Q: What is the target, and where does the binder sit?

A: It is a GntR-family regulatory protein from Micromonosporaceae, possibly just one domain. A nanobody is modelled against a surface of helices and neighbouring strands. All structures and outcomes here are computed, with each change judged from a predicted interface rather than measured.

Q: The target sequence is: MPAKPKWAQLADHLRGQIASGELAPGDKLPSTAQLCQEHGVSTIVVRQAIFALRTEGLVEGVQGVGVFVAERPES

The starting nanobody, our first reference, is: QVQLVESGGGLVQAGGSLRLSCAASGSISDLQFIGWYRQAPGKQRDFLAVITSGGSTSYADSVKGRFTISRDNAKNTAYLQMNSLKVEDTAVYYCAADEKGRPDTVYWGQGTQVTVSS

Folding the sequences together gives this model.
Amino acid sequence: MPAKPKWAQLADHLRGQIASGELAPGDKLPSTAQLCQEHGVSTIVVRQAIFALRTEGLVEGVQGVGVFVAERPES
Amino acid sequence: QVQLVESGGGLVQAGGSLRLSCAASGSISDLQFIGWYRQAPGKQRDFLAVITSGGSTSYADSVKGRFTISRDNAKNTAYLQMNSLKVEDTAVYYCAADEKGRPDTVYWGQGTQVTVSS
């Protein structure tokens, strides 16, 4: 099986934390720097994972503050 | 603020091809990620493909081998080449992007309808 991209692996991990409630609606995600350090990945990998979660409606960005778990978005 | 405009949708027979365009009002070179998505009536929006500023691509399994995403910074446009179209591909297709250094904003296009007839 071809290897899953690092950004997709990170997105799956965060998605799982949101689904389990480990990251609850309204919770702030770790910063880009923290995610880079925790997962051993580059800034671009983190941003791509977050972009995926944002396009899925699972998280929302607040400029100058951070990225937050969405309050159960409408599909 | 970036505006994205999709075009290239239409009616096509199963087995046919279409190329969708996503034109940006600002400089596309300022966009870190550009992605294509689709939504059929009554269904959730599906991820299809994403391309980075460096040219790396990723695809959903459902379209891998049939769809190709690309970007042309000189023409300020991203593309989705869709081959071997199926009736199940019928949907409104959207592009979305973010800017480099601004991960808090995702810009969406208005969508373009693709209808595949048997």

Numbering is sequential along each chain. Round one changes binder Ser58 to Asn. This CDR2 serine hydrogen-bonds to and rests against target Trp7. Is predicted binding more or less avid?

A: Less avid, with no reliable pose. The larger amide may fit poorly beside Trp7. The reference stays.

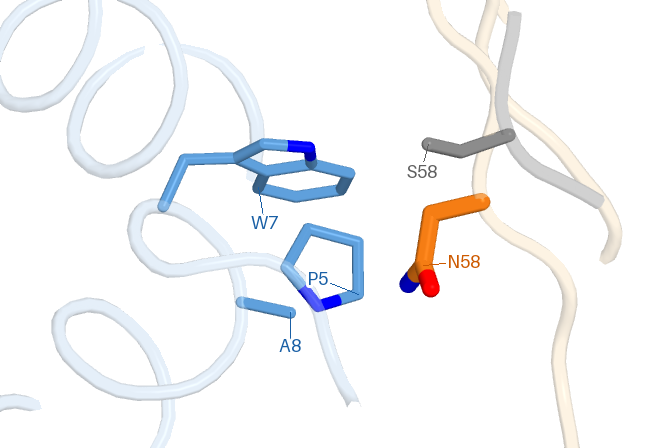
Ser58 to Asn near target Pro5, Trp7 and Ala8, with the old side chain gray, the new orange and the target blue. Each close-up shows one of several predicted models, with close polar atoms joined by dashes; the text counts only contacts that most of the models share.

Q: Next come Gln32 to Glu in CDR1 and Asp98 to Asn in CDR3. Gln32 grazes target Ile44, and Asp98 lies against target Phe51. Is predicted affinity enhanced?

A: Yes, and this becomes the reference. Glu32 forms a salt bridge with target Arg47, Asn98 keeps the Phe51 contact, and binder Val50 loses it. Charge pairing and a neutral neighbour for the ring could both help, but neither replacement is isolated.

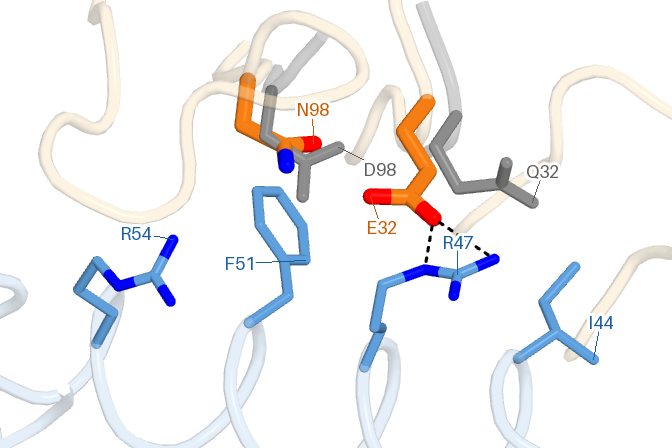
Gln32 to Glu and Asp98 to Asn, with target Ile44, Arg47, Phe51 and Arg54.

Q: Binder Lys100 in CDR3 has no steady target contact. Does Lys100 to Ile damage binding?

A: It doesn't; predicted binding is stable. Isoleucine finds no lasting partner either, and the reference keeps lysine.

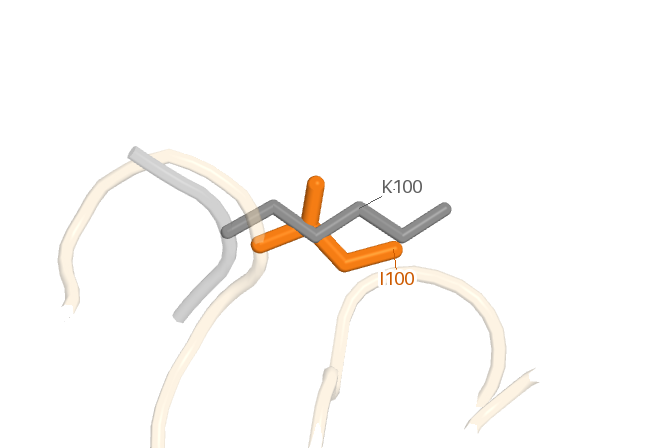
Lys100 to Ile, with no target residue close enough to draw.

Q: Phe33 in CDR1 nestles among target Ile44, Arg47, Gln48 and Phe51. With Phe33 to Tyr alone, would binding remain the same?

A: No, it is predicted to fall sharply, and no dependable pose emerges. The site may lack room for the added hydroxyl. Phenylalanine stays.

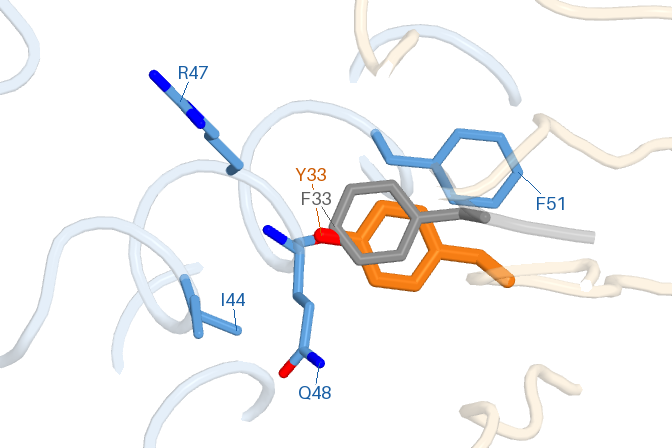
Phe33 to Tyr, with target Ile44, Arg47, Gln48 and Phe51.

Q: Thr52 in CDR2 only brushes target Gln48. Is Thr52 to Ser beneficial?

A: No, it is predicted to be inconsequential. Serine has no steady contact, while binder Val50 regains target Phe51. Threonine's methyl seems to matter little, and the reference is unchanged.

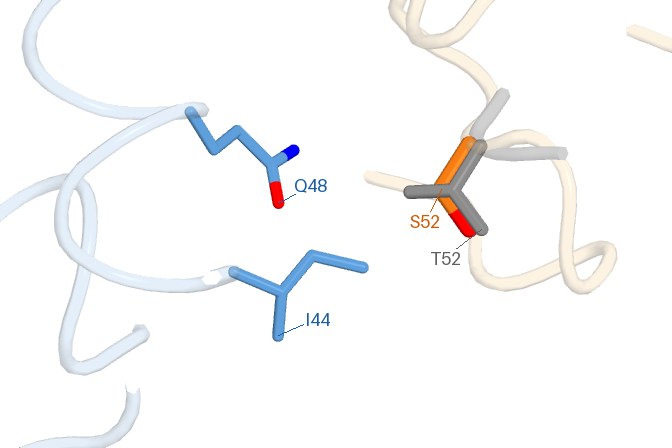
Thr52 to Ser, with target Ile44 and Gln48.

Q: In CDR3, Asp104 touches target Gly61 and Gln63, and Val106 touches target Phe51 and Arg54. What is expected from Asp104 to Tyr with Val106 to Leu?

A: They are expected to enhance binding, and both carry forward. Tyr104 spreads across target Gly61, Val62, Gln63, Gly66 and Val67, while Leu106 additionally reaches Thr55. Binder residues 104 and 105 gain backbone hydrogen bonds to Arg54. Fuller packing may explain the gain, though the credit cannot be divided.

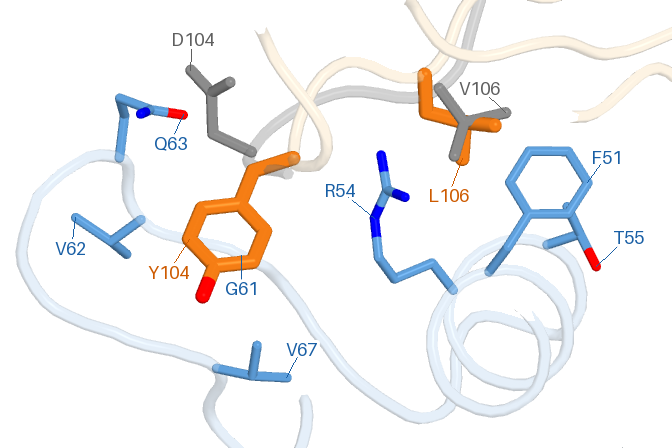
Asp104 to Tyr and Val106 to Leu, with target Phe51, Arg54, Thr55 and the stretch around Gln63.

Q: Leu106 now covers target Phe51, Arg54 and Thr55. Does Leu106 to Asn bind more or less avidly?

A: Far less avidly, by prediction, and without a trustworthy pose. Asparagine is similar in size but polar, suggesting that this patch prefers hydrocarbon. Leucine stays.

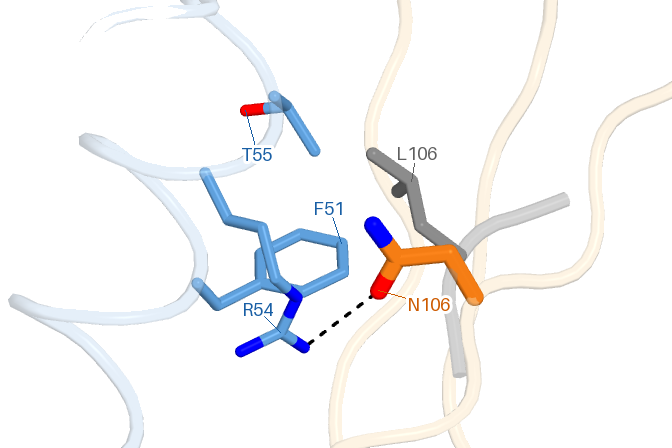
Leu106 to Asn, with target Phe51, Arg54 and Thr55.

Q: Ser58 still hydrogen-bonds to target Trp7. Does Ser58 to Asn enhance affinity in the current reference?

A: No, predicted affinity is diminished, so serine stays. Asparagine keeps the Trp7 contacts and adds a hydrogen bond to target Gln48. Those contacts don't explain the loss, and an extra bond is no guarantee of improvement.

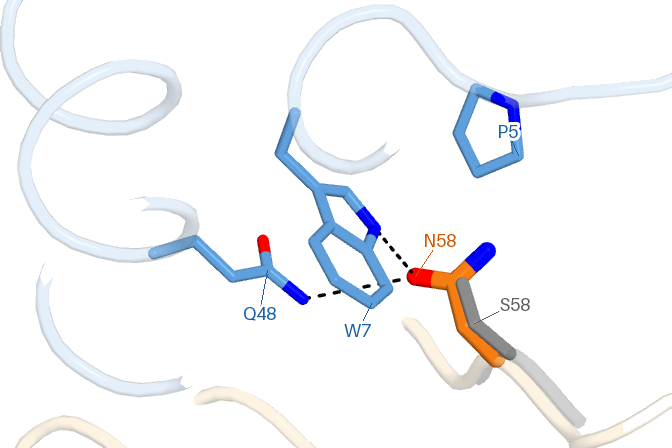
Ser58 to Asn, with target Pro5, Trp7 and Gln48.

Q: Tyr104 lies across the target from Gly61 to Val67, its backbone bonded to Arg54. Does Tyr104 to Leu damage binding?

A: It doesn't; predicted binding improves, giving a new reference. Leucine keeps the backbone bond but packs only against Gly61 and Val67, while binder Pro103 gains contact with target Arg47. A smaller side chain may let the loop settle better.

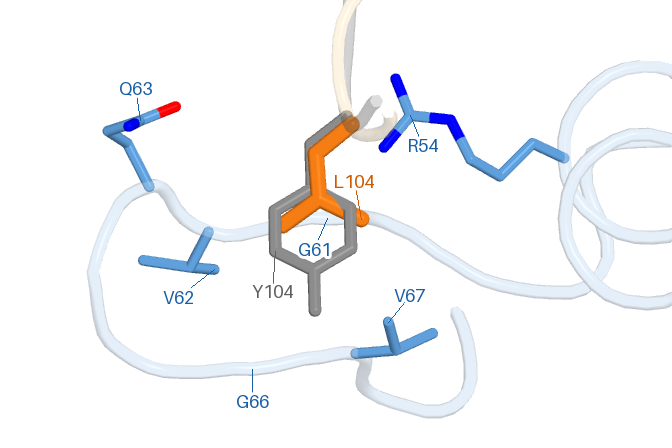
Tyr104 to Leu, with target Arg54, Gly61, Val62, Gln63, Gly66 and Val67.

Q: Starting from those leucine contacts, would binding remain the same with Leu104 to Glu?

A: Yes, about the same in the prediction. Glutamate retains Gly61 and the Arg54 backbone bond, trading Val67 for Gln63, and Pro103 leaves Arg47. The position apparently need not be hydrophobic. The reference keeps leucine.

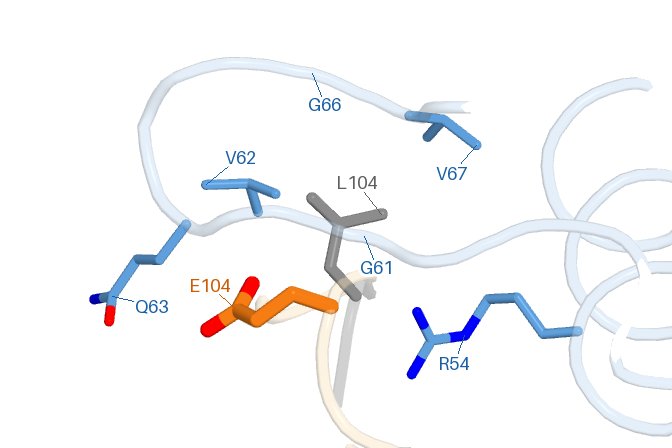
Leu104 to Glu, with target Arg54, Gly61, Val62, Gln63, Gly66 and Val67.

Q: Gly101 in CDR3 makes no lasting contact with the target. Is Gly101 to Asp beneficial?

A: Yes, it is predicted to be, and it joins the reference. Aspartate has no steady partner either, so contacts don't explain the gain. It might restrict the loop or complement the target's arginines from a distance.

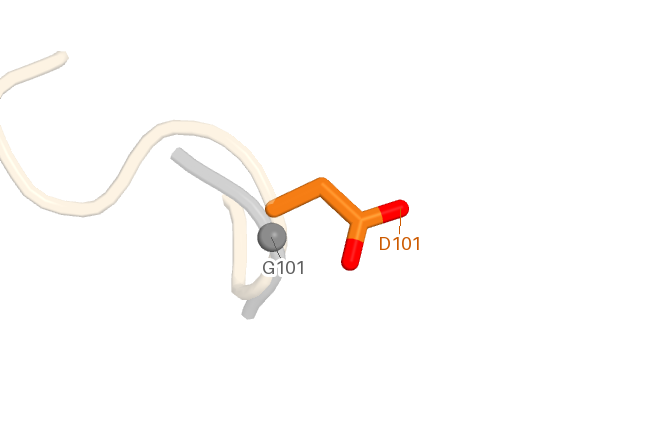
Gly101 to Asp, with no target residue close enough to draw.

Q: Phe33 retains its helix contacts. Leu104 now touches target Gly61, Gln63 and Val67, with backbone bonds to Arg54 and Gln63. What is expected from Phe33 to Leu with Leu104 to Ala?

A: They are expected to diminish binding greatly, so neither is kept. Leu33 loses target Arg47, and Ala104 loses Val67 and the Gln63 bond, although binder Glu32 gains Ile44. Either smaller side chain could leave a gap.

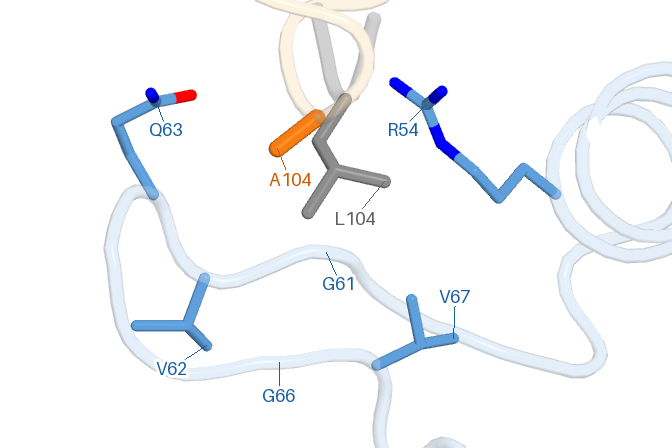
Leu104 to Ala, with target Arg54, Gly61, Val62, Gln63, Gly66 and Val67.

Q: Glu32 pairs with target Arg47, and Ser58 with target Trp7. Is binding more or less avid after Glu32 to Asp and Ser58 to Pro?

A: Far less avid in the model, which finds no convincing pose. Aspartate has a shorter reach, and proline lacks the hydroxyl and constrains the backbone. Either could be responsible. The reference stands.

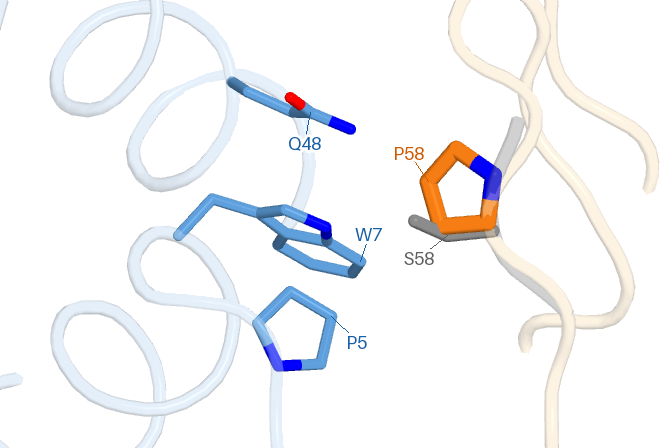
Ser58 to Pro, with target Pro5, Trp7 and Gln48.

Q: Arg102 in CDR3 now just skims target Gln63. Does Arg102 to Lys enhance affinity?

A: No, predicted affinity is comparable. Lysine keeps the charge and leans on Gln63, apparently adding little. Arginine stays.

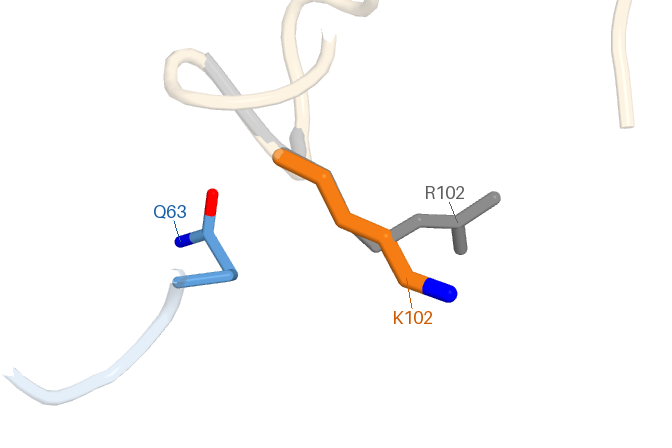
Arg102 to Lys, with target Gln63.

Q: Ser58 meets target Trp7, and Asn98 meets target Phe51. Does combining Ser58 to Leu with Asn98 to Met damage binding?

A: It does; predicted binding suffers badly and the pose is uncertain. Both swap small polar groups for larger hydrophobic ones, which may crowd the rings, but their effects are not separated. Neither is kept.

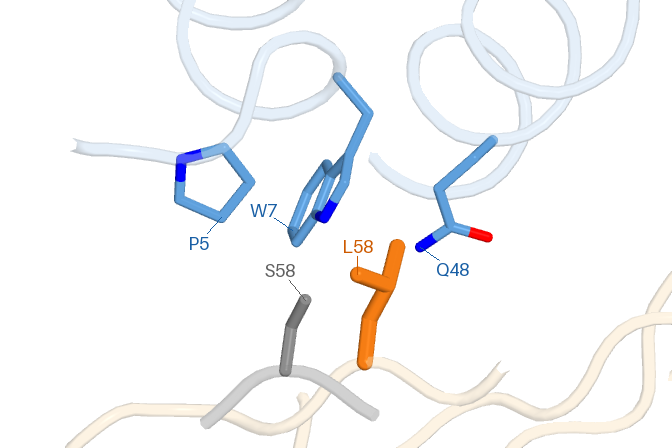
Ser58 to Leu, with target Pro5, Trp7 and Gln48.

Q: Pro103 in CDR3 rests on target Arg47, its backbone bonded to Arg54. Would binding remain the same with Pro103 to Arg plus Ser58 to Asn beside target Trp7?

A: No, it is predicted to drop steeply. These contacts persist, but Arg103 brings positive charge close to Arg47. Repulsion and lost proline rigidity are plausible causes, though Asn58 was already unfavorable alone. The reference holds.

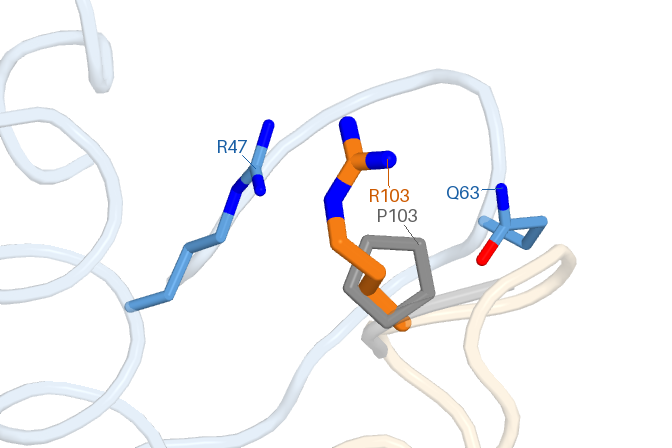
Pro103 to Arg, with target Arg47 and Gln63.

Q: Phe33 sits against the target helix bearing Phe51, and Leu104 against Gly61, Gln63 and Val67. Is Phe33 to Trp with Leu104 to Asn beneficial?

A: No, it is predicted to be strongly detrimental, with no credible pose. Tryptophan may be too bulky, echoing tyrosine, but Asn104 could contribute. Neither carries forward.

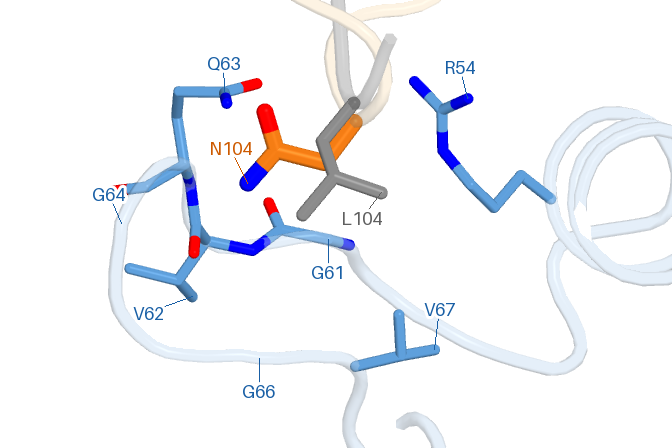
Leu104 to Asn laid onto the earlier design's pose, with target Arg54, Gly61 to Gly64, Gly66 and Val67.

Q: Which design is best overall?

A: The reference from round eleven, with a confidently modelled interface and far better predicted binding than the start. It carries Gln32 to Glu, Asp98 to Asn, Gly101 to Asp, Asp104 to Leu and Val106 to Leu.

Its sequence is: QVQLVESGGGLVQAGGSLRLSCAASGSISDLEFIGWYRQAPGKQRDFLAVITSGGSTSYADSVKGRFTISRDNAKNTAYLQMNSLKVEDTAVYYCAANEKDRPLTLYWGQGTQVTVSS

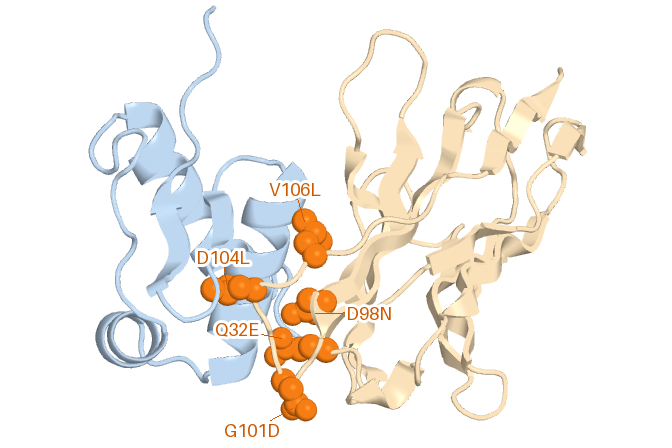
The final complex, target pale blue and binder pale orange, with changed side chains as orange spheres.

Q: What does this target want from a binder?

A: The predictions favor covering the helix around target Phe51 with binder Phe33 and hydrophobic Leu106, while framework Tyr37 and Trp108 meet target Thr55. They favor small Ser58 beside target Trp7, and Glu32 facing target Arg47 together with neutral Asn98.

In CDR3, backbone hydrogen bonds from residues 103 to 105 hold target Arg54. Leucine or glutamate suits 104, and aspartate at 101 helps for unclear reasons. Binder positions 52, 100 and 102 tolerate the replacements tried.

The predictions argue against tyrosine at 33, and asparagine at 58 or 106. On weaker evidence from paired replacements, they also discourage resizing Phe33, shortening Glu32, putting proline or leucine at 58, and placing positive charge near target Arg47.